# Designing a minibinder for the Aspergillus glycine cleavage system H protein

Our target is the glycine cleavage system H protein from Aspergillus.

Target sequence: MAAVARCVPRFASRILSPKLPIARMSPAMGFPRGSIRSFSQSAFLQAKKYTESHEWVELADNGKTAKVGITAYAAQSLGDVIFVELPEAGLEVAAGEPVGAVESVKSASDVLSPVSGTVVKGNTLLDDKAKAINESPEGDAWIAEIEVSDPAELDGLLDPETYNEQNHE

Starting binder: QINLIETMRELRKFTPLLKMLKYYLQEAKKRGDKETYEIVLEIAQIVYKKIYKLKKLIKKIIKNQ

Predicted complex (target, then binder):
């Protein structure tokens, strides 16, 4: 089962009210998590979104940038990775446009951006260690960081459960 | 000056090499020859990098014409 693709943070085991004296509801706390109990993990935090073409995107805590990579399913289908074509900083992409590519022993695949925006940087770890795609595709081996121009696009993407149901292997 | 034709000739040299290296990688993996696999993988990465640079140069030359 692709639990990694369905993985939500362990937010479901939230701590019960004993920590009520935590953070007071300062207006700025909504995003950076000021209050532990009333805050507890919101769906907008850390939840990955997925595409039909097997990319993931995860919005950063700043709410402005997101990391993009390929799913564990896609990485397994590709097999051993030879090279990752990273985007240059400043590249503007629309949702569905290529932001990178992955070349493997068996095949190659474009990485399509799940969101519109401007590339902040590619993950230079992959210049030195392309096999990180195989080892941690949805973790350390993110491919591009994008400054998101239209956050509403995230609402149209697949949540982890829906993606996993479509690709349960 | 380096031109489109010479760049395409270089790309034609390396593209079949990469295909052969990928085949060799798959065969080494089937037989469990990890040493050969790792050596050939490094070579394939170098060859792919050259192919990628040539493709980018071709795109740049075409844009300028």
């Amino acid at each position: 089962m692709a639990a990694v693709a369905r993985c939500v943070p362990r937010f479901a085991s939230r701590i019960l009210s004993p920590k009520l004296p935590i953070a007071r509801m300062s207006p700025a706390m909504g995003f950076p998590r000021g209050s532990i109990r009333s805050f507890s993990q919101s769906a907008f935090l850390q939840a990955k979104k997925y595409t039909e073409s097997h990319e993931w995107v995860e919005l950063a805590d700043n709410g402005k940038t997101a990391k993009v990579g390929i799913t564990a399913y896609a990485a397994q289908s590709l097999g051993d990775v030879i090279f990752v074509e990273l985007p240059e900083a400043g590249l503007e992409v629309a949702a569905g446009e290529p932001v990178g590519a992955v070349e493997s022993v068996k095949s190659a695949s474009d990485v399509l951006s799940p969101v519109s925006g401007t590339v902040v940087k590619g993950n230079t770890l992959l210049d030195d260690k392309a096999k990180a795609i195989n080892e941690s595709p949805e973790g350390d081996a993110w491919i591009a960081e994008i400054e998101v121009s239209d956050p509403a696009e995230l609402d149209g993407l697949l949540d982890p459960e829906t993606y996993n149901e479509q690709n349960h292997e | 000056q380096i031109n489109l034709i010479e760049t395409m000739r270089e790309l034609r040299k390396f593209t079949p090499l990469l295909k052969m290296l990928k085949y060799y990688l798959q065969e080494a993996k089937k037989r469990g020859d990890k040493e050969t696999y790792e050596i050939v993988l490094e070579i394939a990465q170098i060859v792919y990098k050259k192919i990628y640079k040539l493709k980018k140069l071709i795109k740049k030359i075409i844009k300028n014409q």

Every structure and binding outcome here is a computer prediction, with no measurement behind it.

## 1. Lys22Gln

Let's begin in the binder's first helix. Lys22 rests against the target's Ile82, Glu103 and Val105, forms a salt bridge with Glu103 and hydrogen-bonds to the Ser104 backbone.

Lys22Gln, placed in the starting design, shifts predicted binding very unfavorably. No reliable bound arrangement emerges. Glutamine is shorter and neutral, so we may be missing both lysine's reach and its charge.

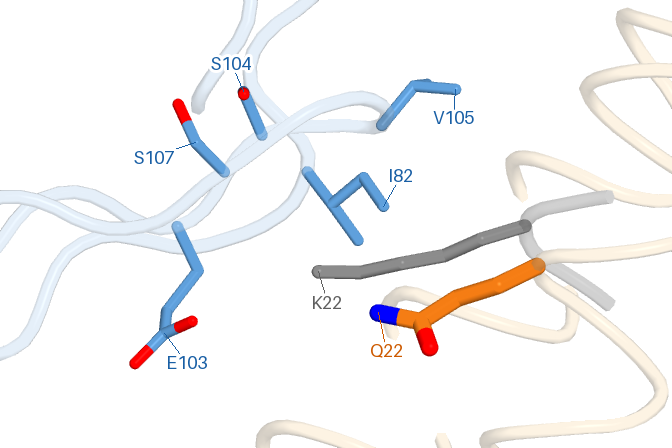
Lys22Gln beside Ile82, Glu103, Ser104 and Val105, with the old side chain gray, the new one orange and target residues blue. In every panel, a dashed line is a polar contact in that particular model; only those that persist from model to model count as bonds in the text.

## 2. Tyr48His

On the binder's second helix, Tyr48 lies against the target's Phe83, Glu85 and Glu103, and hydrogen-bonds to Glu85.

Evaluating Tyr48His, we get a looser predicted binder than the running best. Histidine keeps Phe83 and hydrogen-bonds to Glu103, but lets go of Glu85. Perhaps it still occupies the space while giving less in return.

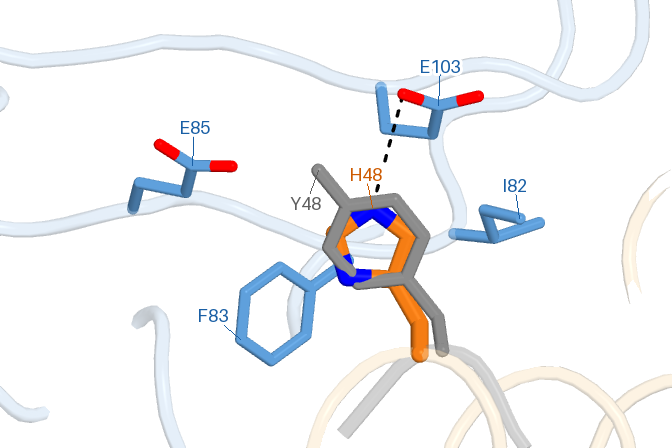
Tyr48His with target residues Ile82, Phe83, Glu85 and Glu103.

## 3. Tyr48Gly

Now we remove that same side chain, with its contacts to the target's Phe83, Glu85 and Glu103.

With Tyr48Gly applied, predicted binding is enhanced, and this becomes the running best. Glycine only grazes Ile82 and Phe83, so look at its neighbors. The binder's Leu18 reaches Ile82, Leu41 reaches Asp80, and Gln45 hydrogen-bonds to the Val81 backbone, although Lys29 loses its salt bridge to Asp80 and Lys49 leaves Phe83. Glycine usually destabilizes a helix, but here the room may let the binder settle better against the target's strand.

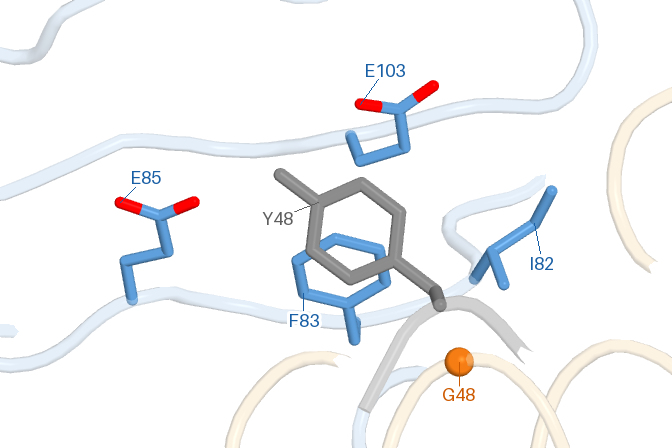
Tyr48Gly with target residues Ile82, Phe83, Glu85 and Glu103.

## 4. Lys22Ala

In our new running best, the binder's Lys22 still touches Ile82 and Val105 and bonds to Glu103 and the Ser104 backbone.

The Lys22Ala variant loses heavily on predicted affinity. Again, no binding geometry can be trusted. A methyl group cannot make either polar interaction, which suggests that this lysine anchors the interface.

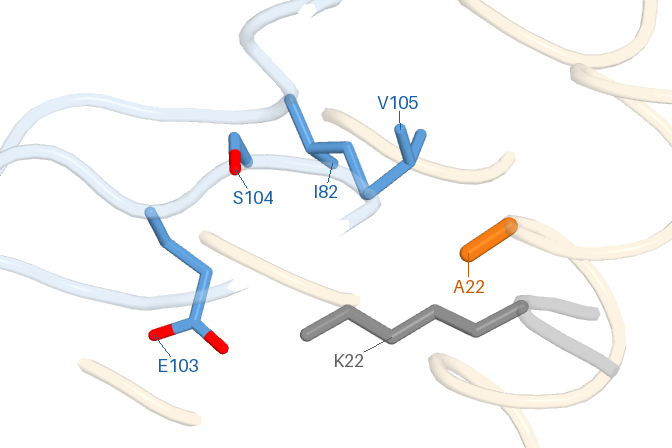
Lys22Ala with target residues Ile82, Glu103, Ser104 and Val105.

## 5. Ala44Thr

Ala44, in the binder's second helix, just brushes the target's Ile82.

Against the running best, Ala44Thr is predicted to leave a much poorer binder. Threonine also only brushes Ile82, but the whole binder moves. Its Leu18 leaves Ile82, and Tyr37 and Leu41 stop packing against Asp80. New contacts, including Lys29 with Asp80 and Gln26 with Val105, do not compensate. A branched side chain may fit badly here, and it also suits a helix less well.

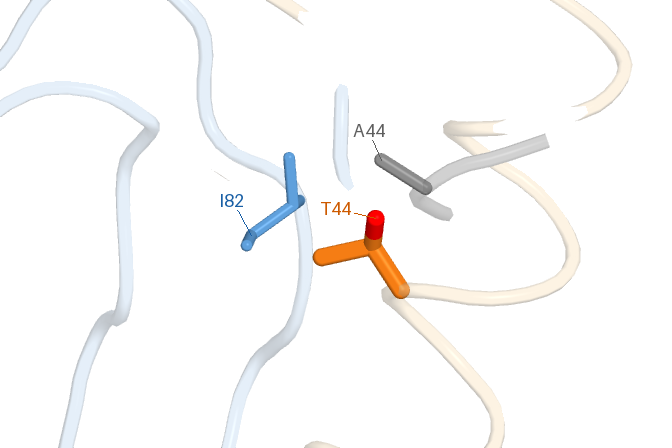
Ala44Thr with target residue Ile82.

## 6. Gly48Arg

Back to the binder's Gly48, which lightly touches the target's Ile82 and Phe83.

Per the model, Gly48Arg lowers affinity sharply. Locally it looks attractive: arginine lies against Ile82 and Phe83 and forms a salt bridge with Glu103. But the binder's Leu18 loses Ile82, Tyr52 loses its hydrogen bond to the Leu86 backbone, and Lys55 loses its salt bridge to Glu85. Filling this space seems to disrupt the fit on either side.

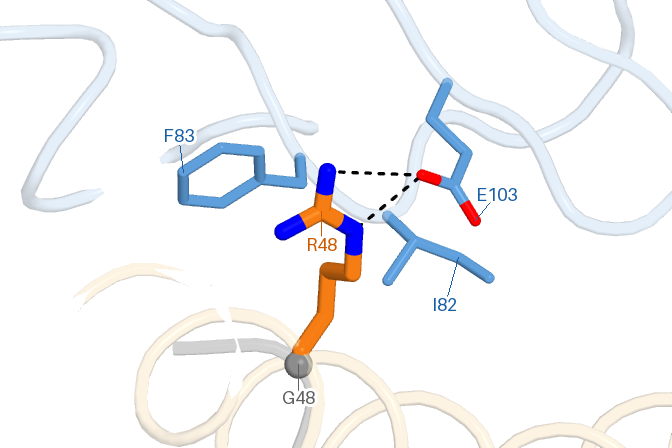
Gly48Arg with target residues Ile82, Phe83 and Glu103, the old binder overlaid on the new pose.

## 7. Lys56His

Farther along the second helix, the binder's Lys56 makes only glancing contact with the target's Glu88.

Lys56His, placed in the running best, shifts predicted binding unfavorably. Histidine touches Glu88 just as lightly, so the contacts don't explain this. Losing positive charge near an acidic surface is one possibility.

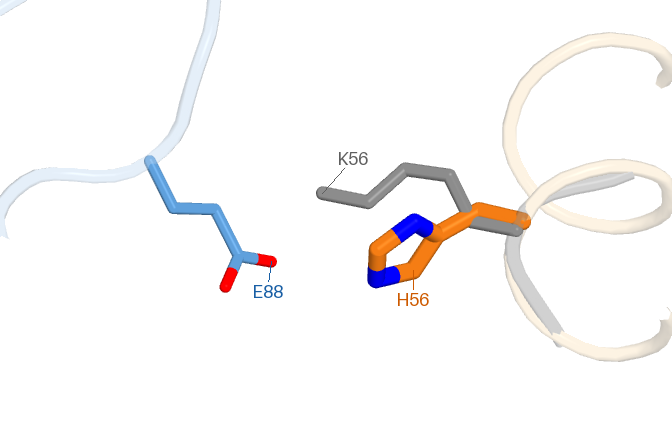
Lys56His with target residue Glu88, the old binder overlaid on the new pose.

## 8. Lys22Thr

We return to the binder's Lys22, which spans Ile82 and Val105 and bonds to Glu103 and Ser104.

Lys22Thr gives a looser predicted binder than the running best. Threonine skims Ile82 and Val105 and makes neither polar interaction, which probably accounts for the loss. Why it suffers less than glutamine or alanine is unclear.

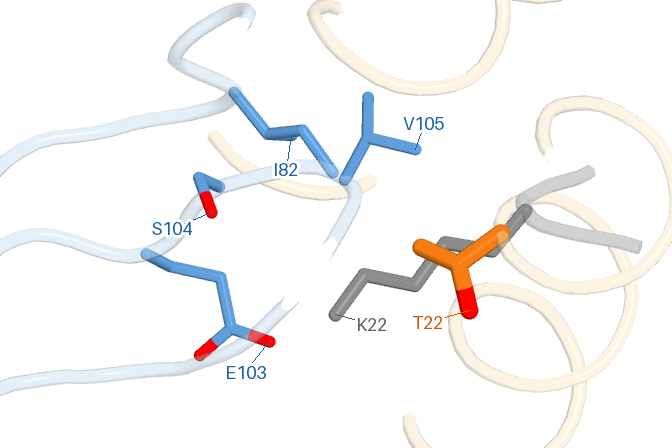
Lys22Thr with target residues Ile82, Glu103, Ser104 and Val105.

## 9. Gly48Met

Next, a flexible, nonpolar side chain replaces the binder's Gly48, which hardly meets the target's Ile82 and Phe83.

With Gly48Met applied, binding is expected to be reduced. Methionine lies against Phe83 and Glu103, while the surrounding contacts rearrange as they did with Ala44Thr, including Leu18 coming off Ile82. That suggests crowding here, even without arginine's charge.

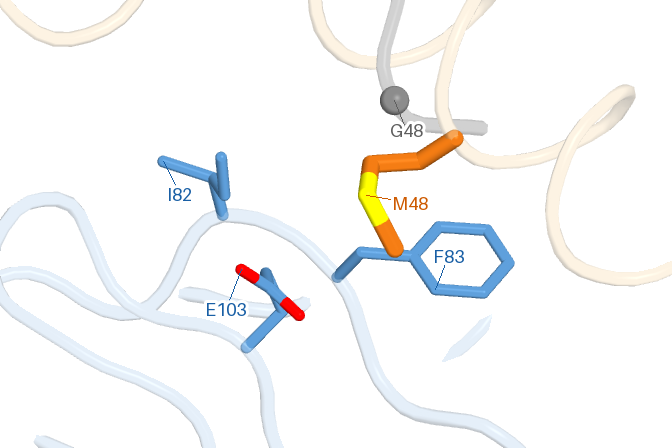
Gly48Met with target residues Ile82, Phe83 and Glu103.

## 10. Lys22Tyr

What about a ring in place of the binder's Lys22, with its packing on Ile82 and Val105 and its bonds to Glu103 and Ser104?

Against the running best, Lys22Tyr loses badly on predicted affinity. Tyrosine reaches Ile82 and hydrogen-bonds to Glu103, but the salt bridge, the Ser104 bond and the Val105 contact are gone, and the binder's Leu18 leaves Ile82. Length alone apparently cannot replace a flexible chain with a charged tip.

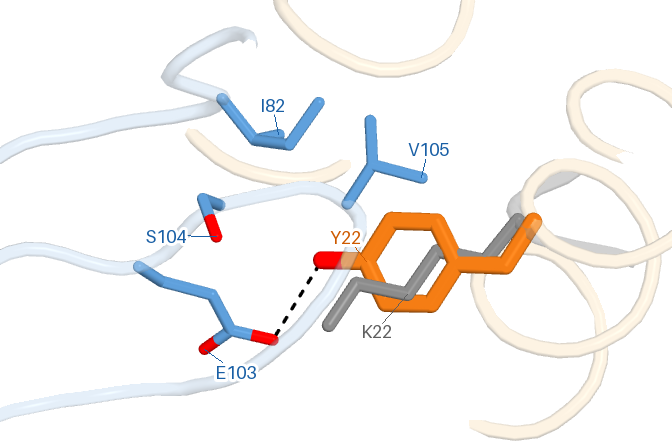
Lys22Tyr with target residues Ile82, Glu103, Ser104 and Val105.

## 11. Leu41Glu

Leu41, on the binder's second helix, rests against the target's Asp80.

Leu41Glu is predicted to leave a poorer binder than the running best. Glutamate finds a salt bridge with the target's Lys131 but abandons Asp80. Despite some new contacts elsewhere, Leu18 loses Ile82, Tyr37 stops packing on Asp80, and Gln45 loses its bond to Val81. An acid probably sits poorly beside Asp80 and its hydrophobic neighbors.

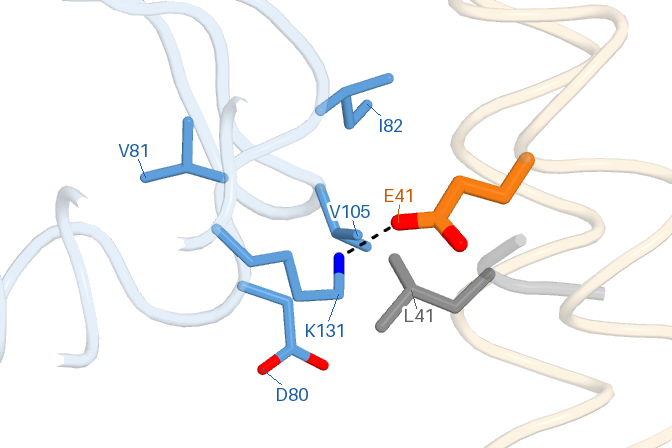
Leu41Glu with target residues Asp80, Val81, Ile82, Val105 and Lys131.

## 12. Tyr52Leu

The binder's Tyr52, a helical turn beyond Gly48, covers the target's Phe83 and Glu85 and hydrogen-bonds to the Leu86 backbone.

Per the model, Tyr52Leu boosts affinity, and we carry it forward. Leucine gives up the hydrogen bond but keeps both packing partners, and the binder's Lys59 gains a salt bridge to Glu85. A more compact hydrophobic residue may cover Phe83 well enough while letting this end of the helix approach Glu85.

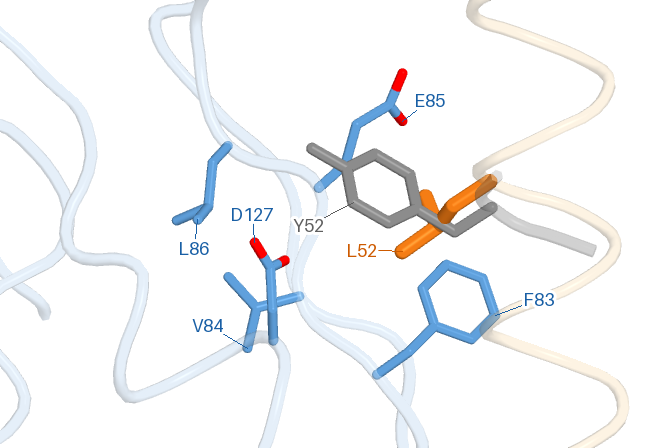
Tyr52Leu with target residues Phe83, Val84, Glu85 and Leu86.

## 13. Leu41Phe

With Gly48 and Leu52 in place, we revisit the binder's Leu41, whose only steady partner is the target's Asp80.

Leu41Phe shifts predicted binding favorably and joins the running best. The ring reaches Asp80, Val81, Ile82, Val105 and Lys131. The binder repositions, giving up Leu18's contact with Ile82, Tyr37's packing on Asp80 and Gln45's bond to Val81. Burying a broad nonpolar surface probably outweighs these losses.

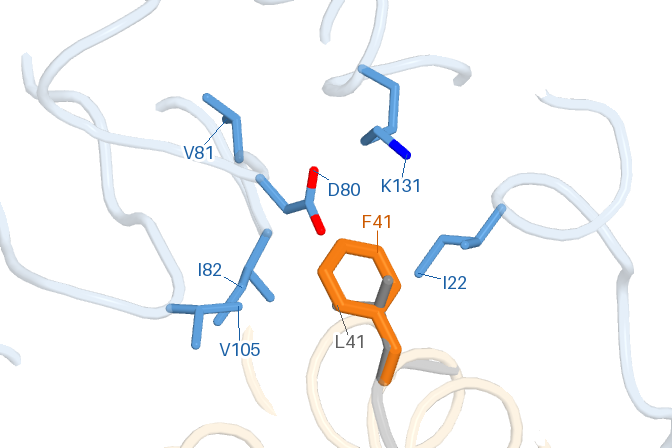
Leu41Phe with target residues Asp80, Val81, Ile82, Val105 and Lys131, the old binder overlaid on the new pose.

## 14. Leu17Phe

Leu17, in the binder's first helix, has no consistent contact with the target.

Leu17Phe gives about as tight a predicted binder as the running best, so we keep leucine. The pose moves, but phenylalanine finds no lasting partner either, presumably because it lies outside the main interface.

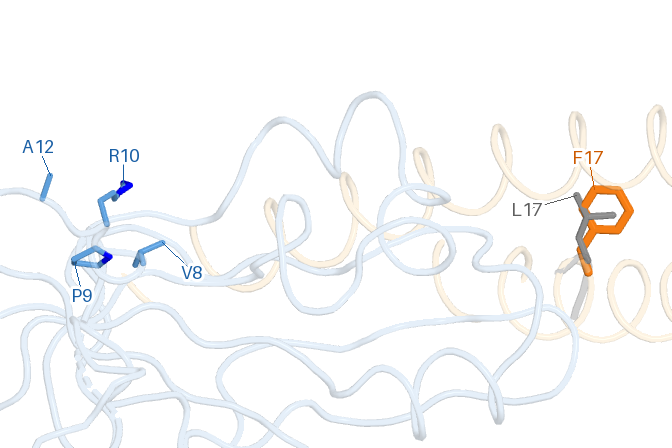
Leu17Phe with target residues Val8, Pro9, Arg10 and Ala12.

## 15. Phe41Ala

Now we trim the binder's Phe41, which touches the target's Asp80, Val81, Ile82, Val105 and Lys131.

With Phe41Ala applied, predicted binding is greatly reduced. Alanine holds none of those partners, and the binder shifts. Its Lys29 regains the salt bridge with Asp80, without rescuing the design. This supports the idea that the ring's packing is what matters here.

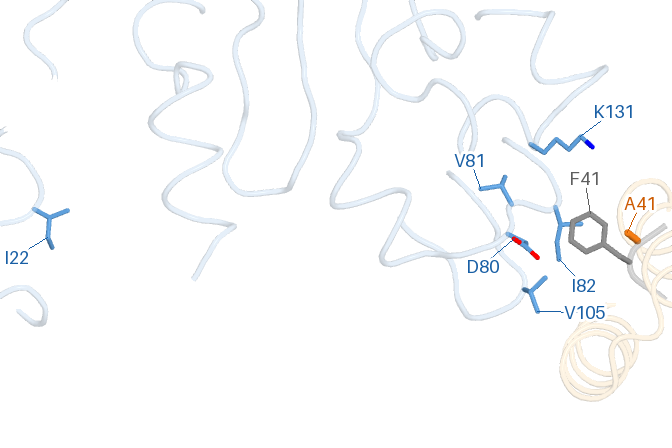
Phe41Ala with target residues Asp80, Val81, Ile82, Val105 and Lys131.

## 16. Glu38Val

Glu38, a turn before Phe41 on the binder, makes no persistent contact with the target.

The Glu38Val variant roughly ties on predicted affinity, and the running best stands. Valine has no steady partner either. The pose shifts and Phe41 loses the target's Lys131, hinting that this part of the ring's packing is dispensable.

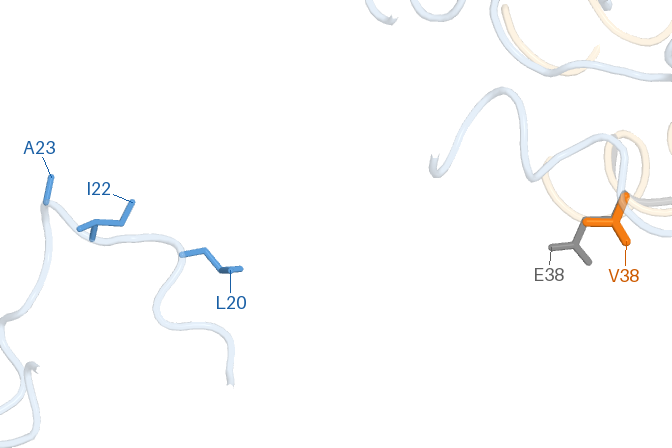
Glu38Val with target residues Leu20, Ile22 and Ala23.

## 17. Phe14Ile

Phe14, in the binder's first helix, also lacks a regular partner on the target.

Phe14Ile is predicted to leave binding essentially unchanged, so we don't adopt it. The binder moves, but isoleucine makes no lasting contact. Either hydrophobic side chain seems acceptable here.

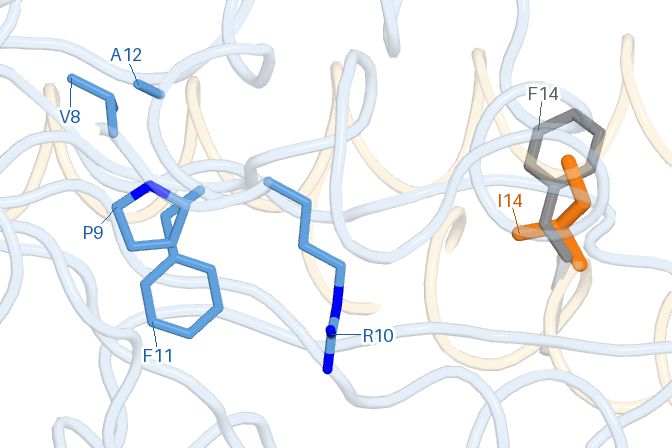
Phe14Ile with target residues Val8, Pro9, Arg10, Phe11 and Ala12.

## The overall best design

Our best design carries Tyr48Gly, Tyr52Leu and Leu41Phe. It is predicted to bind far better than the starting design, with a confidently modelled interface.

Final binder: QINLIETMRELRKFTPLLKMLKYYLQEAKKRGDKETYEIVFEIAQIVGKKILKLKKLIKKIIKNQ

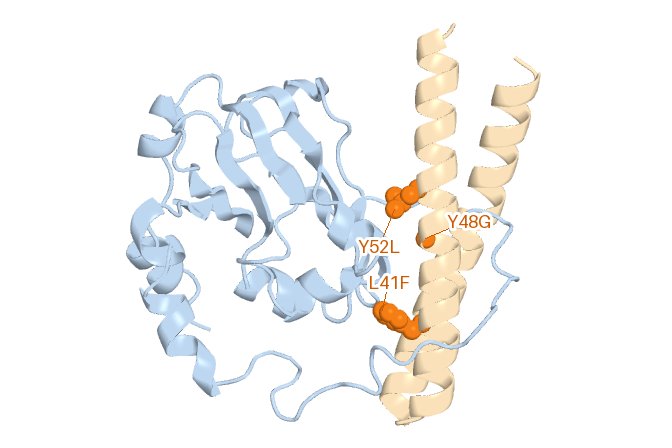
The final complex, with the target pale blue, the binder pale orange and side chains that differ from the start as orange spheres.

## What this target wants

The target offers a hydrophobic patch of Ile82, Phe83 and Val105, bordered by the acidic Asp80, Glu85 and Glu103. On the binder, the predictions favor lysine at 22, reaching Glu103 and the Ser104 backbone, and phenylalanine at 41, covering Val81, Ile82 and Val105. They favor room beside Ile82 and Phe83, with alanine at 44 and glycine at 48, and leucine over tyrosine at 52.

Around this core, the binder's Leu18, Leu25 and Gln45 add packing, Gln26 and Tyr37 add hydrogen bonds, and Lys55 and Lys59 pair with Glu85, though none was tested by mutation. Positions 14, 17 and 38 tolerate the changes we tried.

The predictions argue against replacing Lys22, putting an acid or a tiny residue at 41, branching at 44, refilling 48, or swapping Lys56 for histidine. And a new salt bridge is no guarantee: the predictions favor the fit of the whole interface over any single attractive contact.